Researcher: An aspartate on a helix, ringed by positive side chains from the starting nanobody, marks this site on a rhodanese-like domain-containing protein from Myxococcota.

The target sequence is: MRDLVHTYFHLPERLDRKTVRELKRRVRAGEVVLVDLRPAEEHAAGHPSGAIHAPADALDAHLDAIPADREVVAFCRGRFCVVAEEGTRRLREAGLSATNLGASPAHLMRFGYPAEAALRPARVTEASD

The starting nanobody is: QVQLQESGGGLVQAGGSLRLSCAASGRVSGAYRIGWYRQAPGKERELVATIRGITAIKYADSVRGRFTIARDNAKNTVYLQMNSLNPEDTAVYYCNAKRPVYRDGGRESYWGQGTQVTVSS

Predicted complex (target, then binder):
């Protein structure tokens, strides 16, 4: 299954700093959007800057918020995450031009992709009790 | 810019079936959400079923299990198969196509003229 997905989607086999720089430029230019398929708590704890959250277990509820006039690059936890392969297929079935990143967000950020967090746990602990 | 042509409405006895078609013209990609709404006399227009791509489908609870929506991308047409019809399904059925989110933020939707479905006892 993974070999078939890799073959169909023409993904690069690995990321390096040159590839990440090009990805950043294409995102800034509005040619690409990143989609984070991970659960909400992982997205909130940290994700590549500007990534749209569309968790795989609720993907249908998030589909209509993903821009359809640019390429979608979807990611999950890493190269061997079957959720990313399945999520990418579902995005394509919804009429989006989607590819599987094939790497973790930590990999992107290690090679220079800016990071951001959606929520900060410290604020949530202050509100409890 | 997008035009929608409904067909397949008519009069049918309770328990019967009808198949509605919505042919779209213009630039309509699989990312458009296309579907059906209906309006009975004296009631608000309500969702019946929508489809985006081939598999992202939503149904109203009142039609789930009886109606099936499907999309033929080669013909740029969306179908609504309506089975086990009852008089409460009597309404004008409207095709709707919603433009997906684009960079410019546009959110247009397009409506057909409607087709009457009448279910007699």
């Amino acid at each position: 299954m993974r070999d078939l997905v890799h073959t169909y989607f023409h993904l690069p086999e690995r990321l390096d700093r040159k590839t990440v720089r090009e990805l950043k430029r294409r995102v800034r230019a509005g040619e690409v959007v990143l989609v984070d398929l991970r659960p909400a708590e992982e997205h909130a704890a940290g994700h590549p800057s500007g990534a749209i959250h569309a968790p795989a277990d609720a993907l249908d509820a998030h589909l209509d918020a993903i821009p359809a006039d640019r390429e979608v690059v979807a990611f999950c936890r890493g190269r061997f995450c079957v959720v990313a392969e399945e999520g990418t297929r579902r995005l394509r079935e919804a009429g989006l031009s989607a590819t599987n990143l094939g790497a973790s967000p930590a990999h992107l950020m290690r090679f220079g992709y800016p990071a951001e967090a959606a929520l900060r746990p410290a604020r949530v602990t202050e509100a409890s009790d | 810019q997008v035009q929608l042509q409904e067909s397949g409405g008519g009069l049918v006895q309770a328990g019967g079936s009808l198949r509605l078609s919505c042919a779209a013209s213009g630039r309509v990609s699989g990312a458009y959400r296309i579907g059906w709404y209906r309006q009975a006399p004296g009631k608000e227009r309500e969702l019946v079923a929508t489809i985006r791509g081939i598999t992202a489908i939503k149904y109203a609870d009142s039609v789930r299990g009886r109606f099936t929506i499907a999309r033929d991308n080669a013909k740029n047409t969306v179908y609504l198969q309506m089975n086990s019809l009852n008089p409460e399904d009597t309404a004008v059925y409207y095709c709707n196509a919603k433009r997906p989110v684009y960079r410019d933020g546009g959110r247009e939707s397009y409506w057909g003229q409607g087709t009457q479905v009448t279910v007699s006892s």

How do they meet?

Modeller: Every structure and effect here is a prediction, and none rests on a binding measurement. Counting sequentially along each chain, without antibody numbering, that aspartate is Asp64. It forms salt bridges with the binder's Arg33 in CDR1 and Arg52 and Lys58 in CDR2.

Researcher: What does R33D do in the first round?

Modeller: It is expected to hurt badly. Binder Arg33 pairs with target Asp64, whereas the aspartate variant has no reliable docked position. Replacing an attraction with like charges is the probable cause.

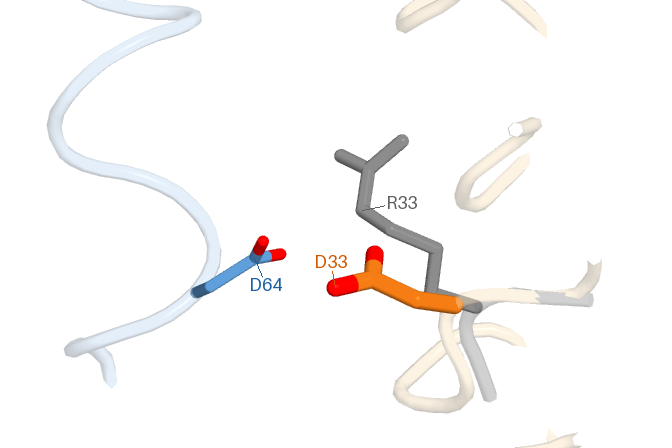
R33D beside target Asp64, with the old side chain gray, the new one orange and target residues blue. Throughout, dashed lines are the polar contacts of just the one model drawn; only those that persist from model to model count as bonds in the text.

Researcher: And P100R, in CDR3?

Modeller: This is expected to enhance affinity, giving the best design so far. Proline only grazes target Ala68. Arginine lies against target Ile66 and Pro67, and its backbone hydrogen-bonds to that of Ala68. Elsewhere, binder Arg103 gains a salt bridge to target Asp69. A longer side chain and freer backbone probably fit this loop better.

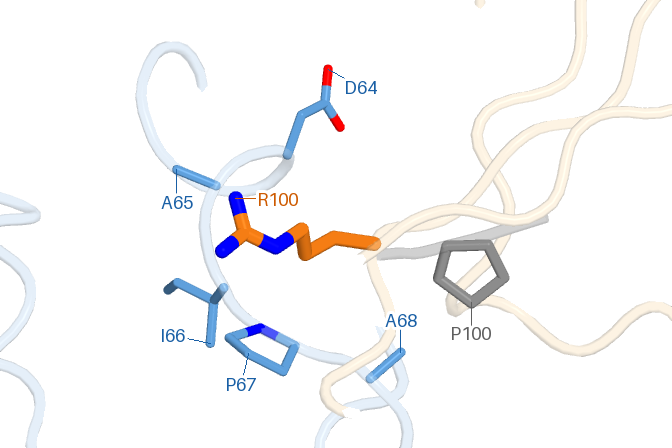
P100R with target residues Asp64 through Ala68.

Researcher: With Arg100 kept, what about R33T?

Modeller: Expect reduced affinity, so Arg33 stays. Threonine hydrogen-bonds to target Asp64 but gives up arginine's packing and salt bridge there, and binder Arg103 loses its bridge too. A neutral partner seems a poor replacement for a positive one.

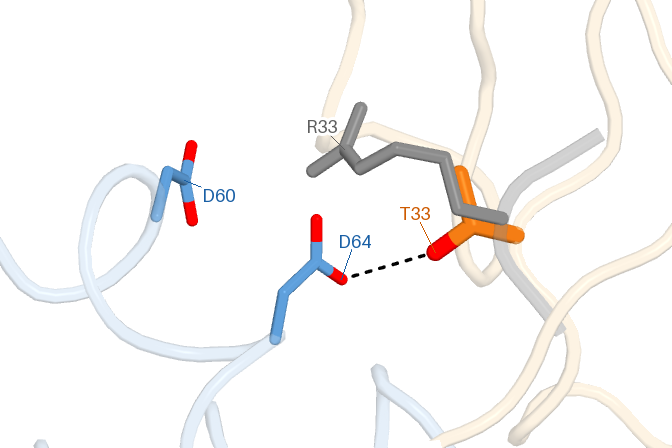
R33T with target Asp60 and Asp64.

Researcher: How does A56F, in CDR2, fare?

Modeller: It is expected to help and is carried forward. Alanine touches only target Asp60, while phenylalanine also reaches Leu63, Arg90, Glu93 and Ala94. Covering this helical surface apparently outweighs losing the hydrogen bond from binder Thr55 to target Asp60 and the bridge from binder Arg103 to target Asp69.

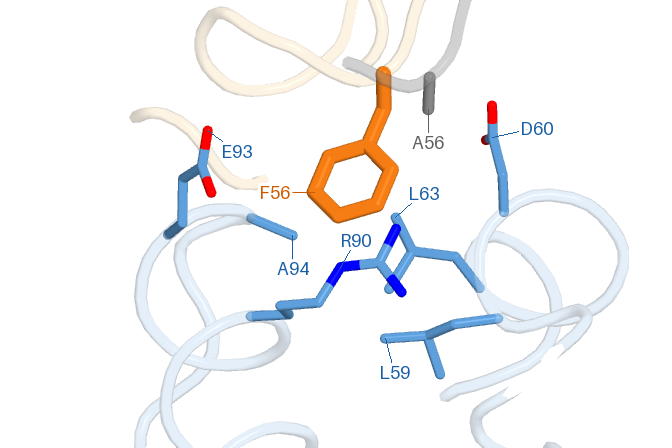
A56F among target Asp60, Leu63, Arg90, Glu93 and Ala94.

Researcher: What follows from V101Y in CDR3?

Modeller: A large drop in affinity is expected. Both valine and tyrosine rest against target Asp69, so the contacts don't explain it.

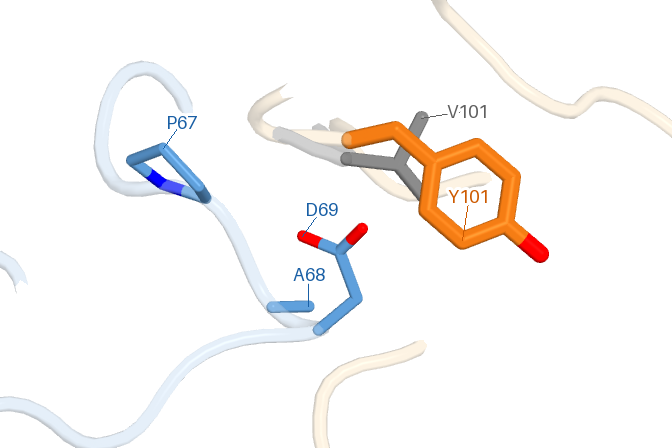
V101Y with target Pro67, Ala68 and Asp69.

Researcher: And adding a hydroxyl with F56Y?

Modeller: Affinity is expected to stay about level, and Phe56 remains. Tyrosine keeps the packing against target Asp60, Leu63 and Ala94, but exchanges that against Arg90 and Glu93 for a hydrogen bond to the Arg90 backbone. The trade appears even.

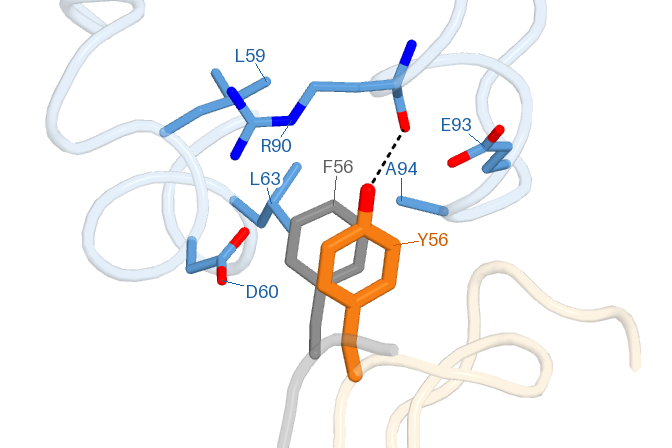
F56Y among target Asp60, Leu63, Arg90, Glu93 and Ala94.

Researcher: What about F56M?

Modeller: That substitution is expected to hurt. Methionine also loses the packing against target Arg90 and Glu93, with no hydrogen bond in return. Taken with alanine and tyrosine, this suggests the patch prefers a broad aromatic ring.

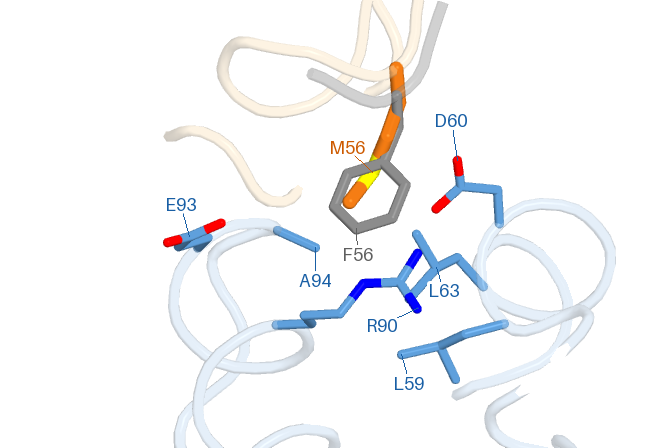
F56M among target Asp60, Leu63, Arg90, Glu93 and Ala94.

Researcher: How does the round with S109A, in CDR3, turn out?

Modeller: Little change is expected, and serine stays. Neither residue holds a lasting contact with the target, so the hydroxyl probably contributes little.

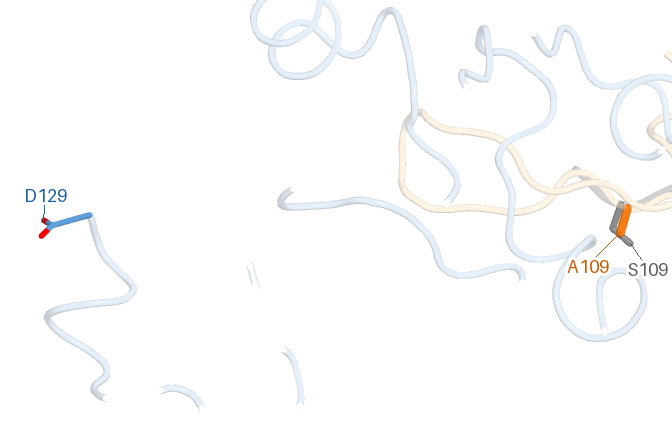
S109A with target Asp129.

Researcher: And G105T in the same loop?

Modeller: It is expected to be neutral and isn't kept. Glycine has no consistent partner, and threonine merely brushes target Asp129, apparently too lightly to matter.

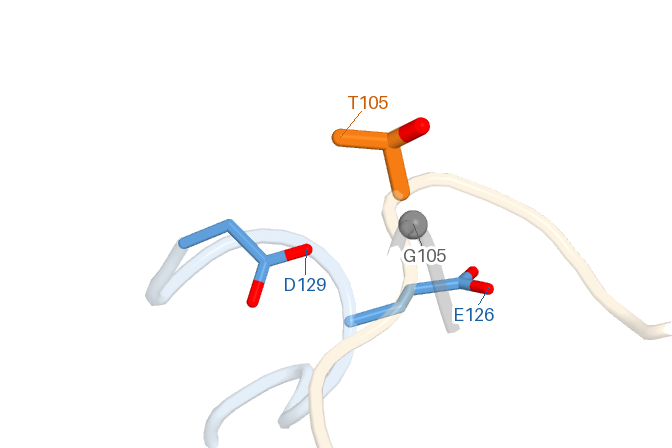
G105T with target Glu126 and Asp129.

Researcher: What does G53K do in CDR2?

Modeller: It is expected to reduce affinity sharply. Glycine just reaches target Glu93, and with lysine the binder cannot be placed with confidence. Although a nearby acid might seem to invite a positive charge, there may be no room for the side chain.

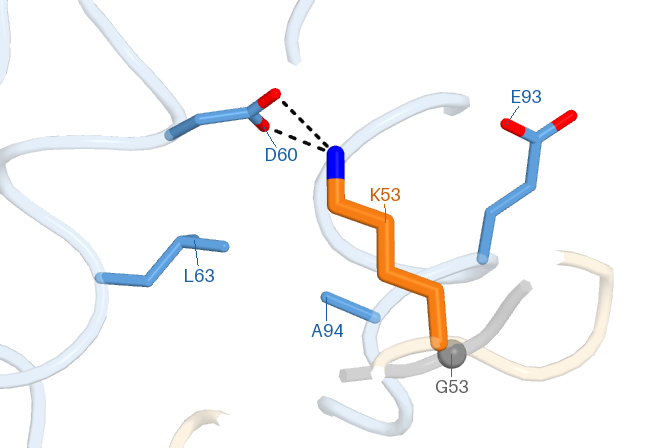
G53K with target Asp60, Leu63, Glu93 and Ala94.

Researcher: And G53Y?

Modeller: This too is expected to hurt greatly. Glycine's light touch on target Glu93 again gives way to an uncertain binding arrangement. Since charged and aromatic replacements fare alike, the position probably needs glycine's small size or backbone freedom.

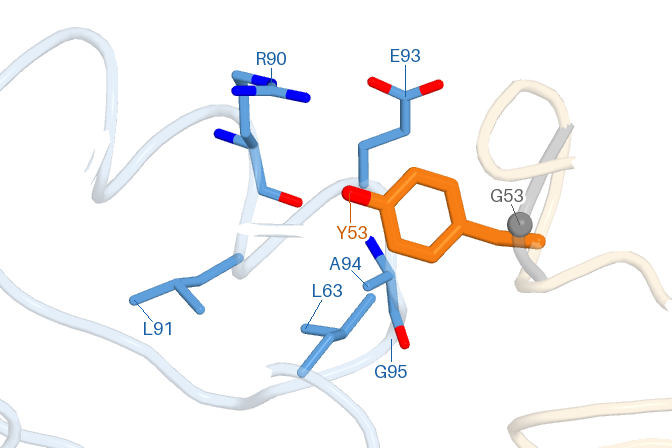
G53Y laid onto the earlier pose, with target Leu63, Arg90, Glu93 and Ala94.

Researcher: What about T55I, also in CDR2?

Modeller: Much lower affinity is expected. Threonine hydrogen-bonds to target Glu93, while isoleucine meets target Thr19 and Leu23, with the binder docked differently. Losing the hydroxyl may undermine the original arrangement.

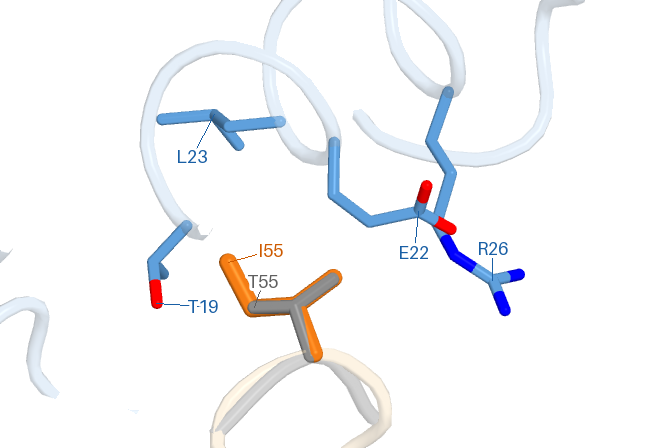
T55I with target Thr19 and Leu23, the earlier binder laid onto the variant's pose.

Researcher: How does K98W, in CDR3, fare?

Modeller: It is expected to enhance affinity, and joins Arg100 and Phe56 in the best design so far. Lysine has no stable target contact, whereas tryptophan lies against Asp64. Binder Arg100 also gains a hydrogen bond to that aspartate's backbone. The large ring may fill a gap and steady the loop.

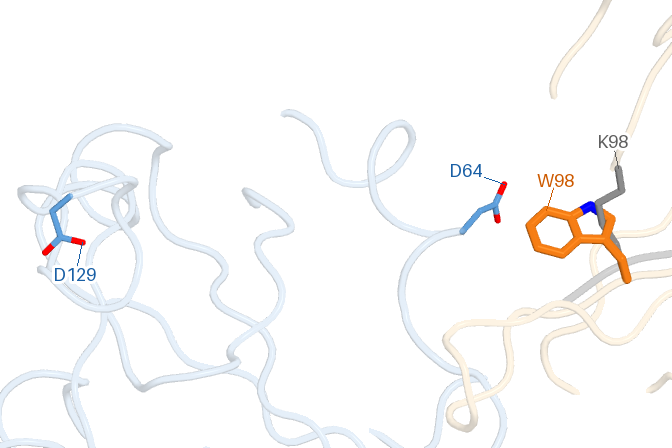
K98W with target Asp64 and Asp129.

Researcher: On that design, what does V101D do?

Modeller: Expect it to hurt severely. Like valine, aspartate sits against target Asp69, but it brings negative charges together, and binder Arg100 loses its hydrogen bond to target Asp64. Repulsion plausibly contributes, though it cannot explain tyrosine's result. The position may also need valine's compact shape.

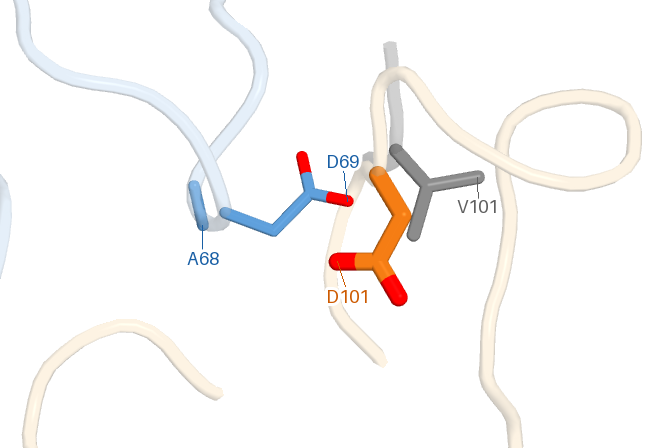
V101D with target Ala68 and Asp69.

Researcher: And exchanging rings with W98Y?

Modeller: That is expected to reduce affinity a great deal. Tyrosine still touches target Asp64, but the surrounding network frays. Binder Lys58 loses its salt bridge to Asp64, while binder Arg52 and Arg100 lose hydrogen bonds to the target backbone at Ala94 and Asp64, respectively. Tryptophan's shape may support those neighbours.

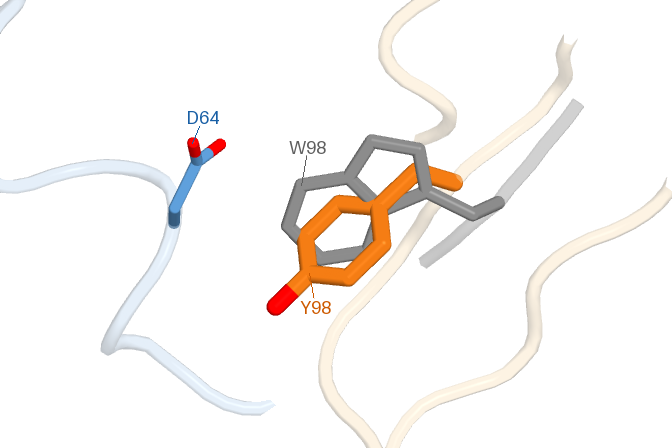
W98Y with target Asp64.

Researcher: What happens with A31G in CDR1?

Modeller: No real difference is expected, so alanine stays. Its packing against target Gly95 becomes glancing contact with Ala68, Ala94 and Gly95. Meanwhile, the backbones of binder Ile54 and Thr55 gain hydrogen bonds to target Glu93, and Thr55 settles against it, perhaps compensating.

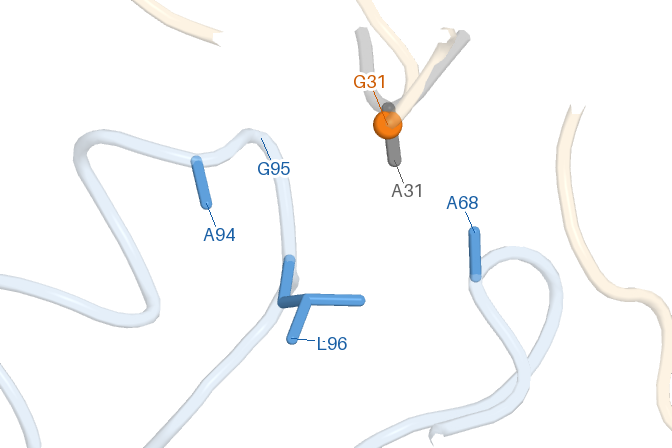
A31G with target Ala68, Ala94, Gly95 and Leu96.

Researcher: And R99I in CDR3?

Modeller: It is expected to hurt substantially. Arginine leans on target Ala68, while the isoleucine variant finds no dependable placement. A shorter, branched side chain might disturb the loop, but that contact alone doesn't explain so large an effect.

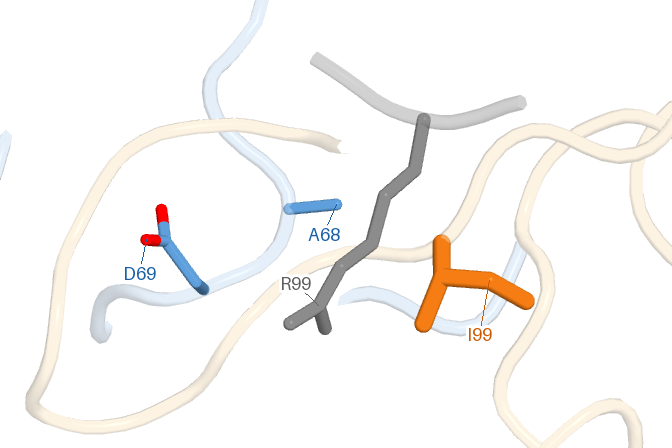
R99I laid onto the earlier pose, with target Ala68 and Asp69.

Researcher: Which design comes out best overall?

Modeller: The one carrying A56F, K98W and P100R. It is expected to bind far better than the starting nanobody, and its interface is predicted with confidence.

Its sequence is: QVQLQESGGGLVQAGGSLRLSCAASGRVSGAYRIGWYRQAPGKERELVATIRGITFIKYADSVRGRFTIARDNAKNTVYLQMNSLNPEDTAVYYCNAWRRVYRDGGRESYWGQGTQVTVSS

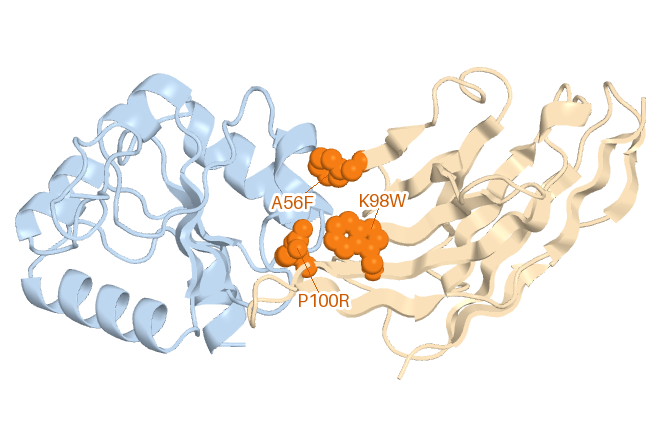
The final complex, with the target pale blue, the binder pale orange and the side chains from A56F, K98W and P100R as orange spheres.

Researcher: What does this target want from a binder?

Modeller: The predictions favor surrounding target Asp64 with positive side chains, here binder Arg33, Arg52 and Lys58, with Trp98 alongside. Of the charged residues, only Arg33 is probed by substitution. The helical patch around target Leu63 and Ala94 prefers an aromatic ring at binder position 56, either phenylalanine or tyrosine.

Along the target loop from Ile66 to Arg70, the predictions favor close packing and backbone hydrogen bonds from CDR3. That means long arginines at binder positions 99 and 100 and a compact, uncharged valine at 101. Binder Tyr102, never varied, adds packing against target Gly30, Val33, Pro67 and Arg70, and its backbone hydrogen-bonds to Asp69.

They disfavor acids facing target Asp64 or Asp69 and, in the binder, removing the charge at 33, large side chains at 53, isoleucine at 55 or 99, and tyrosine at 98 or 101. The small substitutions at binder positions 31, 105 and 109 are expected to make little difference.